# Side-chain changes in a minibinder for a Tsi6 family immunity protein

The target, a Tsi6 family immunity protein from Weeksellaceae: MNYKEVTTQKEYKNLLNELSVESKNFADKYPQVSIYKSIYNQINDIKNAISNNIRLSENEIYERYSIGAIAIKNFDCDQEIFGRKLQDVFGGLFEYWDMPEK

The starting 64-residue minibinder: MPARLKRYRERMIKQYVYAVKNHGDFIAFFGGSSPTSESIAEDLARFEKRLDRFIESIYRRYYR

The two are predicted to dock like this:
């Protein structure tokens, strides 16, 4: 069985919604931990890009977002679901517009 | 290693490189301090080790 991340646009949008809530909760609980607010802002920026049909090039993705790298630096992405979700959002952004809707 | 995982690794390294060059991400990456060249090299080495551990776990779970 091949490696599978989020594979549909519906799943990707649901993942963004989950992370927006989770990162907001972490940012509110731990305001001194700057990565949670950064993640929250980046997740919402991705949501806005998708809702406005903005198709970012690979270079634009690297220029705008750091959530995948932040996740590797700060979480055990193998064991922490929050970190794994961030990896799935990062990897999936490159493929989003080629994904089936559902 | 499958081509899909190799591509993912390459993209993650590129994201790291862009984050280091982009001052706006320093707070998220380095706690608001500007790193030295030596501290960047050490941080990258640690990042690559953590990244490869994650990729290995994905490979073991889903490919073999």
């Amino acid at each position: 069985m091949n490696y599978k991340e989020v594979t549909t646009q519906k799943e990707y949008k649901n993942l963004l919604n989950e992370l927006s809530v989770e990162s907001k909760n972490f940012a509110d609980k731990y305001p001194q931990v700057s990565i949670y607010k950064s993640i929250y802002n980046q997740i919402n920026d991705i949501k806005n890009a998708i809702s406005n049909n903005i198709r970012l090039s690979e270079n634009e993705i690297y220029e705008r977002y750091s959530i995948g790298a932040i996740a590797i630096k700060n979480f055990d992405c193998d064991q922490e679901i929050f970190g794994r979700k961030l990896q799935d959002v990062f990897g999936g952004l490159f493929e989003y517009w080629d994904m089936p809707e559902k | 290693m499958p081509a899909r995982l190799k591509r993912y690794r390459e993209r993650m390294i590129k994201q790291y490189v862009y984050a280091v060059k982009n001052h706006g991400d320093f707070i998220a990456f380095f706690g608001g301090s500007s790193p030295t060249s030596e501290s960047i090299a050490e941080d990258l080495a640690r990042f690559e080790k953590r990244l490869d551990r994650f990729i290995e776990s994905i490979y073991r779970r889903y490919y073999r």

The site is mostly helical. It includes nonpolar target residues A69, I72, F90 and F94, along with charged ones such as E58, K73, D76, D78 and R84. The binder faces it mainly with helices 1 and 3.

All structures and binding outcomes here come from computation, with nothing measured. Each candidate is compared with the baseline, the best design so far.

## A28->K + L51->A

Introduce A28->K + L51->A and what you get is a predicted decline in binding. In helix 2, the new lysine hydrogen-bonds to the backbone of target S38. In helix 3, alanine only grazes target I72, against which leucine packs. Lost nonpolar contact may outweigh the new bond, but the mutations are not separated.

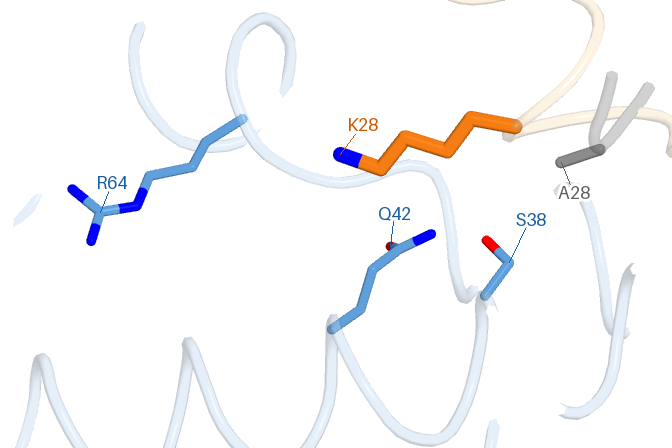
A28->K near target S38, Q42 and R64, with the old binder overlaid on the new pose (old side chain gray, new orange, target blue). These views use one predicted model apiece and draw its polar contacts as dashes; the description keeps to bonds found in a majority of the models.

## Q15->Y

Q15->Y, compared with the baseline, is predicted to reduce affinity sharply. The helix 1 glutamine hydrogen-bonds to the backbone of target Y65, G68 and A69 and packs against F90. With tyrosine, no reliable binding arrangement emerges, suggesting that the ring is too bulky for this space.

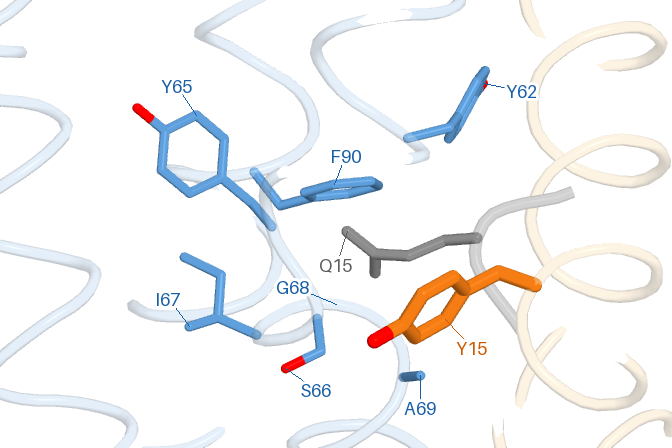
Q15->Y beside target Y65, G68, A69 and F90.

## Q15->S

It seems from the prediction that Q15->S binds about as strongly as the baseline. Serine keeps the backbone bond to target A69 and contact with F90, while binder H23 gains a bond to the backbone of target E63. A small polar residue apparently suffices, though the baseline keeps glutamine.

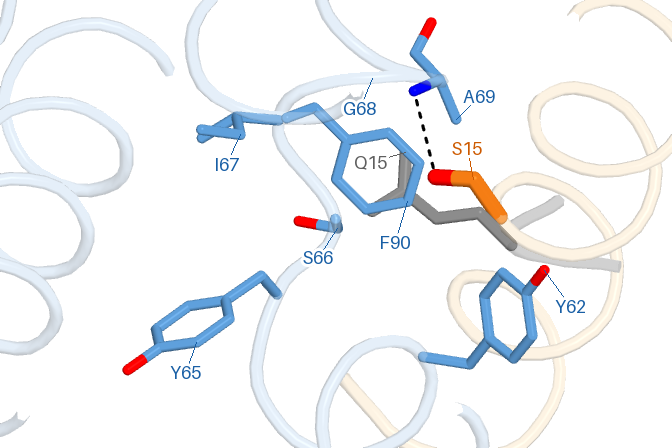
Q15->S beside target Y65, G68, A69 and F90.

## R11->M + Y62->S

For R11->M + Y62->S, the computed result is far worse than the baseline. Binder R11, in helix 1, forms salt bridges with target E58 and E95 and lies against Y62, F90 and F94. Uncharged methionine retains only F94. The binder's own Y62, at the end of helix 3, loses its faint contacts on becoming serine. The missing salt bridges are a plausible cause, but either mutation could be responsible.

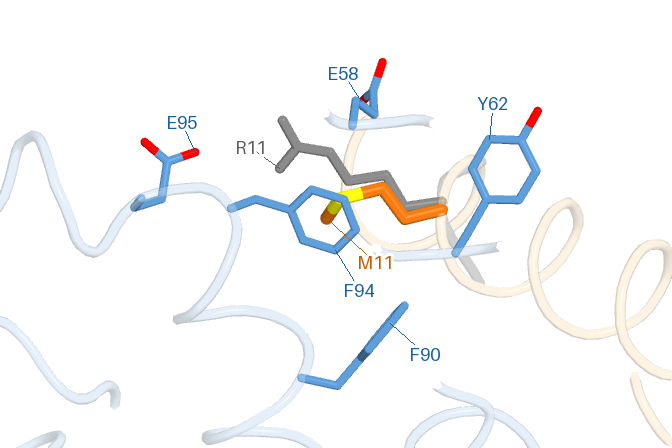
R11->M among target E58, Y62, F90, F94 and E95.

## F47->L + Y62->I

Against the baseline, F47->L + Y62->I loses on predicted affinity. Binder F47, in helix 3, spans target A69, I72 and K73, whereas leucine reaches only I72. Isoleucine at 62 makes no lasting contact. The binder shifts, and its Y8 loses a hydrogen bond to target Q87. The broader ring at 47 may help seat it, though both mutations could contribute.

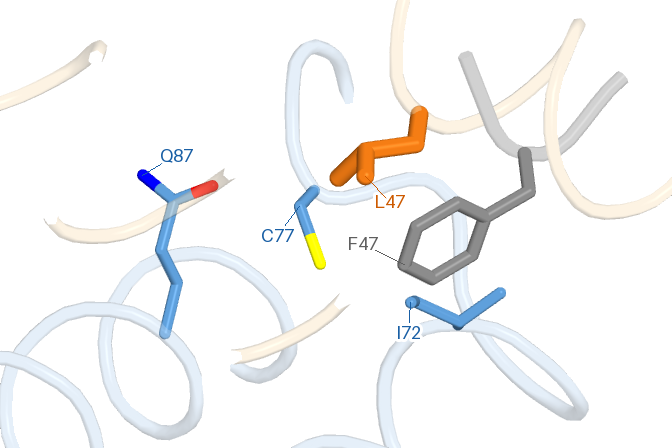
F47->L near target I72, C77 and Q87, with the old binder overlaid on the new pose.

## Y16->L + Y62->I

Swapping in Y16->L + Y62->I is expected to leave a much weaker binder. Binder Y16, in helix 1, only brushes target A69 and K73, and binder Y62 is similarly peripheral. Yet the candidate has no dependable docked structure, a loss these light contacts do not explain.

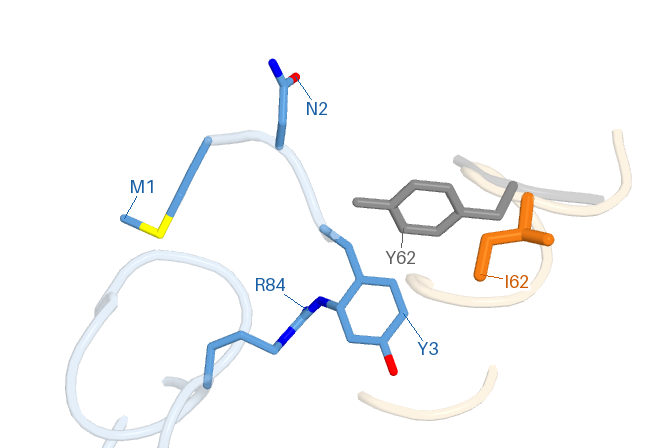
Y62->I near target M1, N2, Y3 and R84.

## Y16->M

Introduce Y16->M and predicted binding falls steeply. Methionine still grazes target A69, but binder F29 loses its packing on A69 and K73, and F47 loses K73. Since leucine at 16 also appears in a much weaker candidate, the tyrosine may brace neighbouring binder residues against the target.

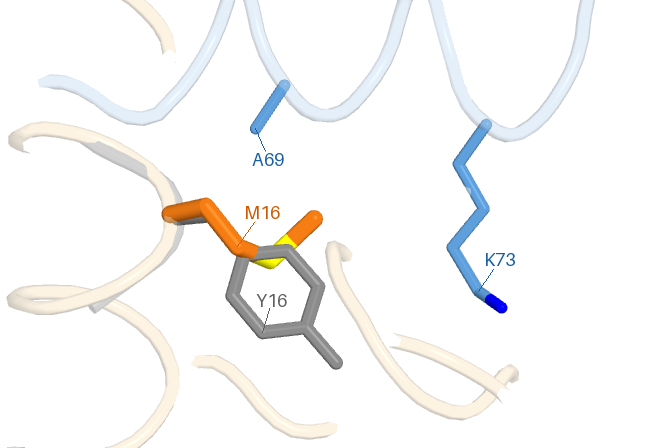
Y16->M near target A69 and K73.

## F30->Q + F47->L

F30->Q + F47->L is predicted to reduce affinity greatly relative to the baseline. Binder F30, in helix 2, lightly touches target K73, where F47 also packs. Without these rings the binder finds no convincing placement. Aromatic surface around the lysine's nonpolar stem may matter, but neither mutation is tested alone.

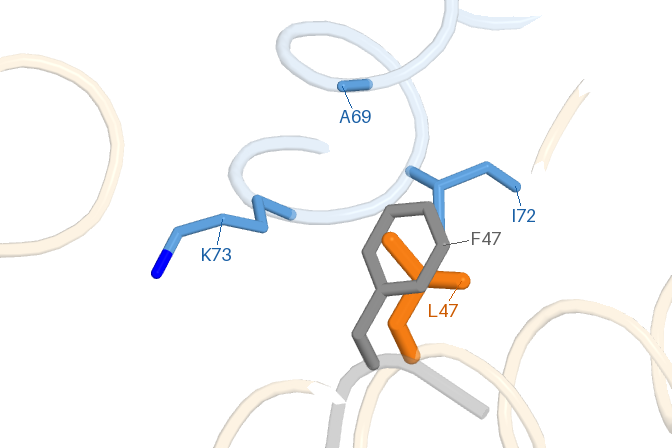
F47->L beside target A69, I72 and K73.

## D43->F + F54->Y

It seems that D43->F + F54->Y binds far less strongly in the model, which yields no reliable complex. Both sit in helix 3. Phenylalanine at 43 cannot form aspartate's salt bridge with target K73, and tyrosine adds a hydroxyl where F54 packs against target I72, C77, R84 and Q87. Either could be costly.

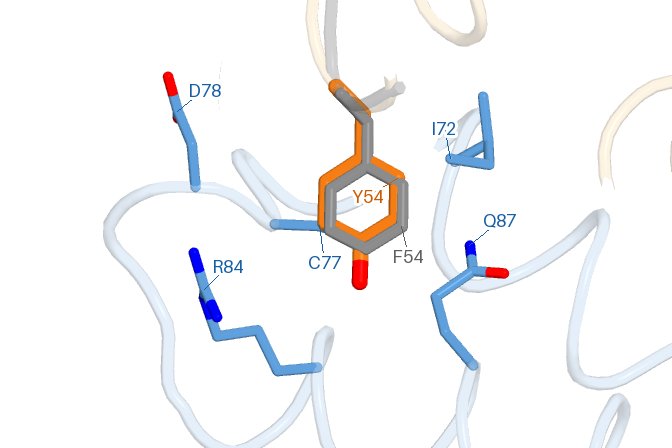
F54->Y among target I72, C77, D78, R84 and Q87.

## K14->R + D43->S

The prediction for K14->R + D43->S is far worse than the baseline, again without a trustworthy complex. Binder K14, in helix 1, rests on target Y62, and arginine keeps its charge but changes its shape. Serine removes the charge that pairs with target K73. Both D43 replacements accompany large losses, which suggests that the salt bridge matters without isolating it.

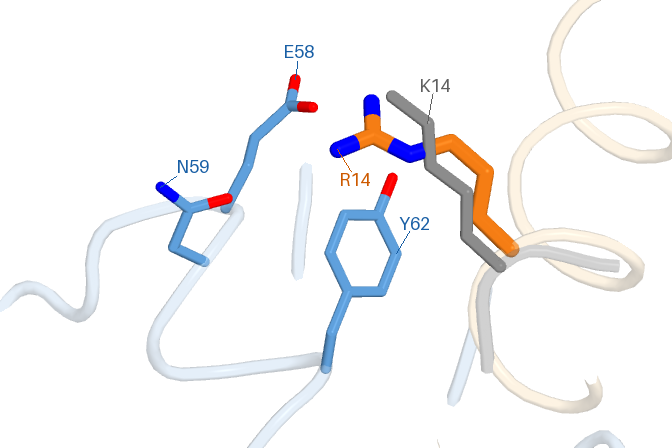
K14->R near target E58, N59 and Y62.

## R50->A

Against the baseline, R50->A loses heavily on predicted affinity. This helix 3 arginine packs on target I72 and hydrogen-bonds to the backbone of I72 and F75. Alanine lacks both the reach and the donor groups, and the binder shifts. The arginine probably anchors this side of the interface.

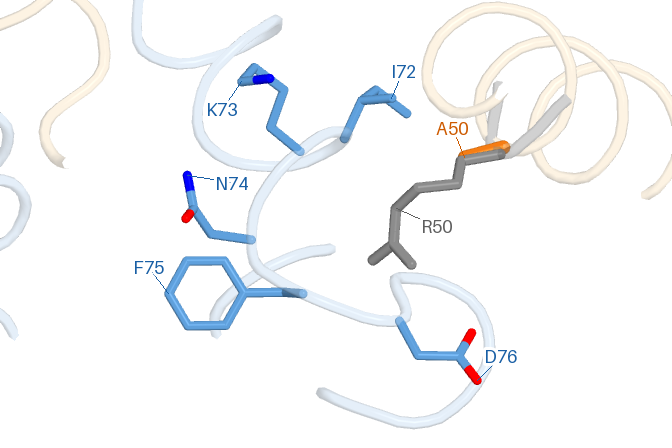
R50->A beside target I72, K73, F75 and D76.

## A28->V

Swapping in A28->V is expected to leave a roughly equal binder. Like alanine, valine only skims target S34 and I35, so this edge position seems to tolerate a little extra bulk. The baseline keeps alanine.

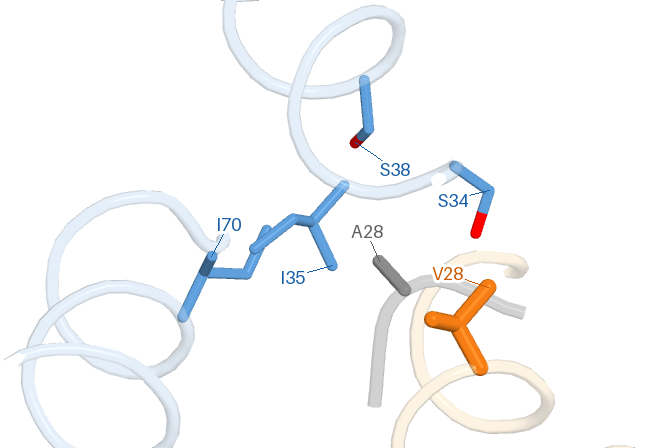
A28->V near target S34, I35, S38 and I70.

## I27->L + I58->L

Introduce I27->L + I58->L and predicted binding improves, making this the new baseline. In helix 2, L27 loses isoleucine's faint contact with target S34, and in helix 3, L58 still only grazes target R84. Elsewhere, binder Y8 gains packing on target F90, and F26 on A69 and I70, while F29 leaves A69. Leucine suits helices better than isoleucine, so the benefit may be indirect, and neither mutation can take sole credit.

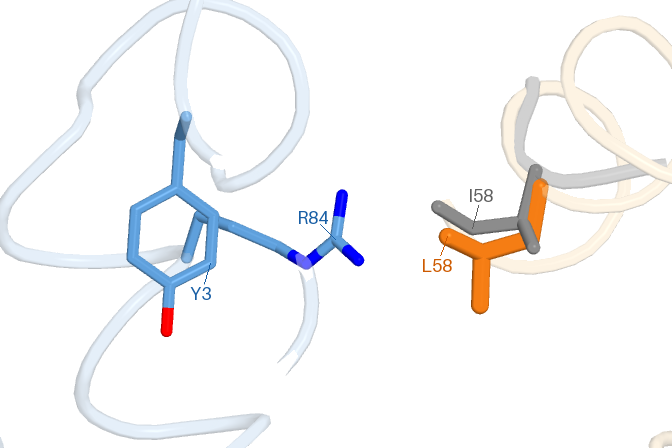
I58->L near target Y3 and R84.

## Y62->E

Y62->E, compared with the new baseline, is predicted to reduce affinity markedly. Binder Y62 now hydrogen-bonds to target R84. Glutamate could in principle pair with that arginine, but it merely brushes target Y3. Every candidate replacing this tyrosine fares worse, suggesting a role for its ring or reach.

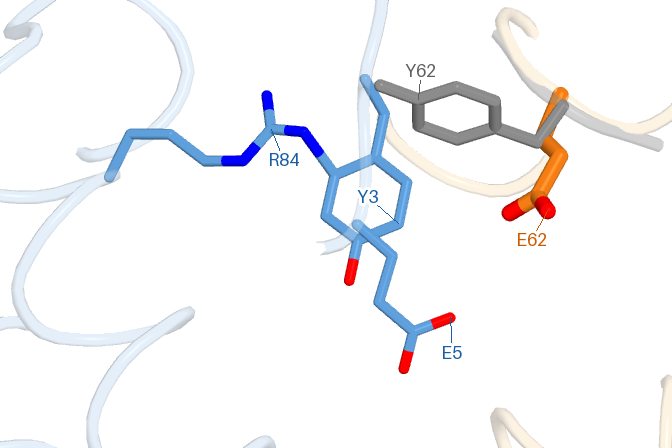
Y62->E near target Y3, E5 and R84.

## S57->Y

It seems that S57->Y binds more strongly in the model, and it is carried forward. This helix 3 position gives up serine's hydrogen bond to target D78 but still packs there, now with a ring. Binder R50 and R53 gain salt bridges to target D76, and binder Y62 bonds to target E5. These gains may outweigh the loss of R61's salt bridge to target D78 and some F26 packing.

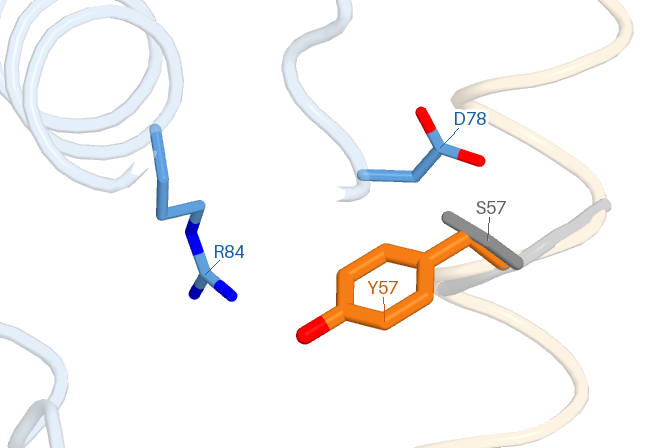
S57->Y beside target D78 and R84.

## F54->W

For F54->W, computed binding is worse than the baseline. Tryptophan packs on the same target residues as phenylalanine, namely I72, C77, D78, R84 and Q87, and binder F26 even regains contacts. The contacts do not explain the decline, though the larger ring may fit less comfortably.

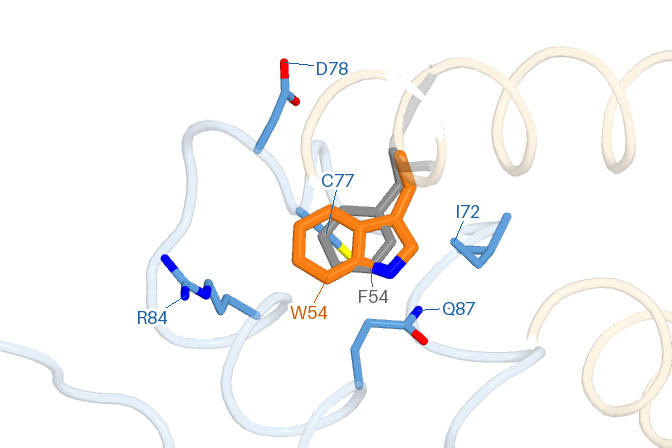
F54->W among target I72, C77, D78, R84 and Q87.

## Y8->L + K14->R

Against the baseline, Y8->L + K14->R loses by a wide margin on predicted affinity. In helix 1, leucine keeps contact with target F90 and adds Y62, but cannot make tyrosine's hydrogen bond to Q87. Arginine at 14 leaves target Y62. The binder shifts, and its R11 loses target E58, F90 and F94. Either mutation could be unsettling the helix.

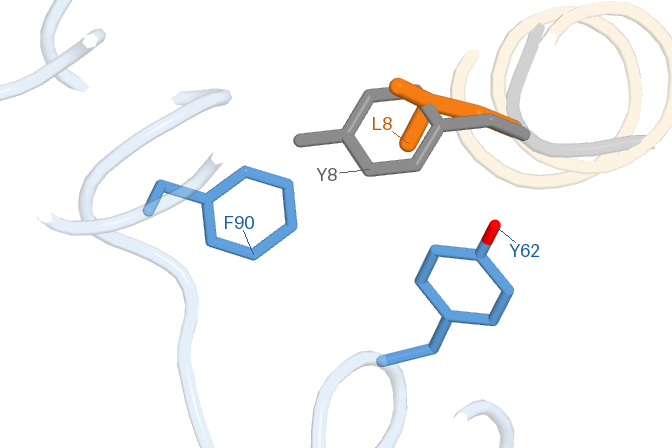
Y8->L near target Y62 and F90, with the old binder overlaid on the new pose.

## The final design

The best design carries I27->L + S57->Y + I58->L. It has a confidently modelled interface and is predicted to bind far better than the start.

Its sequence: MPARLKRYRERMIKQYVYAVKNHGDFLAFFGGSSPTSESIAEDLARFEKRLDRFIEYLYRRYYR

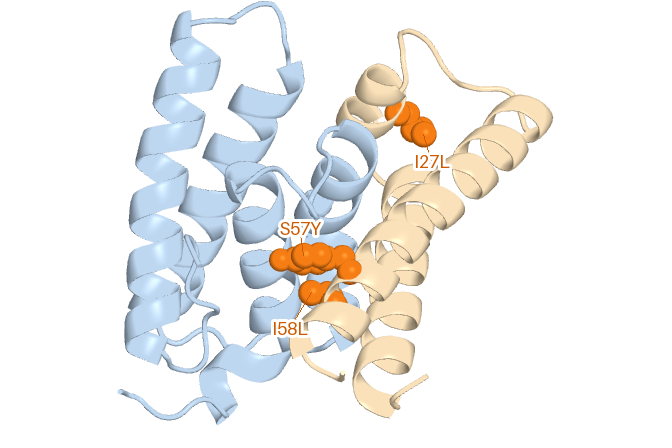
The final complex, with the target pale blue, the binder pale orange and the changed side chains as orange spheres.

## What this target wants from a binder

On binder helix 1, the predictions favor arginine at 11, pairing with target E58 beside F90 and F94. They also favor tyrosine at 8 for target Q87 and lysine at 14 for target Y62, though the evidence for these positions comes from paired mutations. Position 15 suits glutamine or serine against the target backbone.

On helix 3, they favor arginine at 50 for the backbone of target I72 and F75, phenylalanine at 54, and tyrosine at 57 over target D78. Paired mutations also support F47 and L51 around target I72, and aspartate at 43 opposite K73. Away from the centre, they favor leucines at 27 and 58 together, and tyrosines at 16 and 62.

The changes to avoid are a bulky ring at 15, a larger ring at 54, shortening R50, and replacing an aromatic residue simply because it makes little direct contact with the target.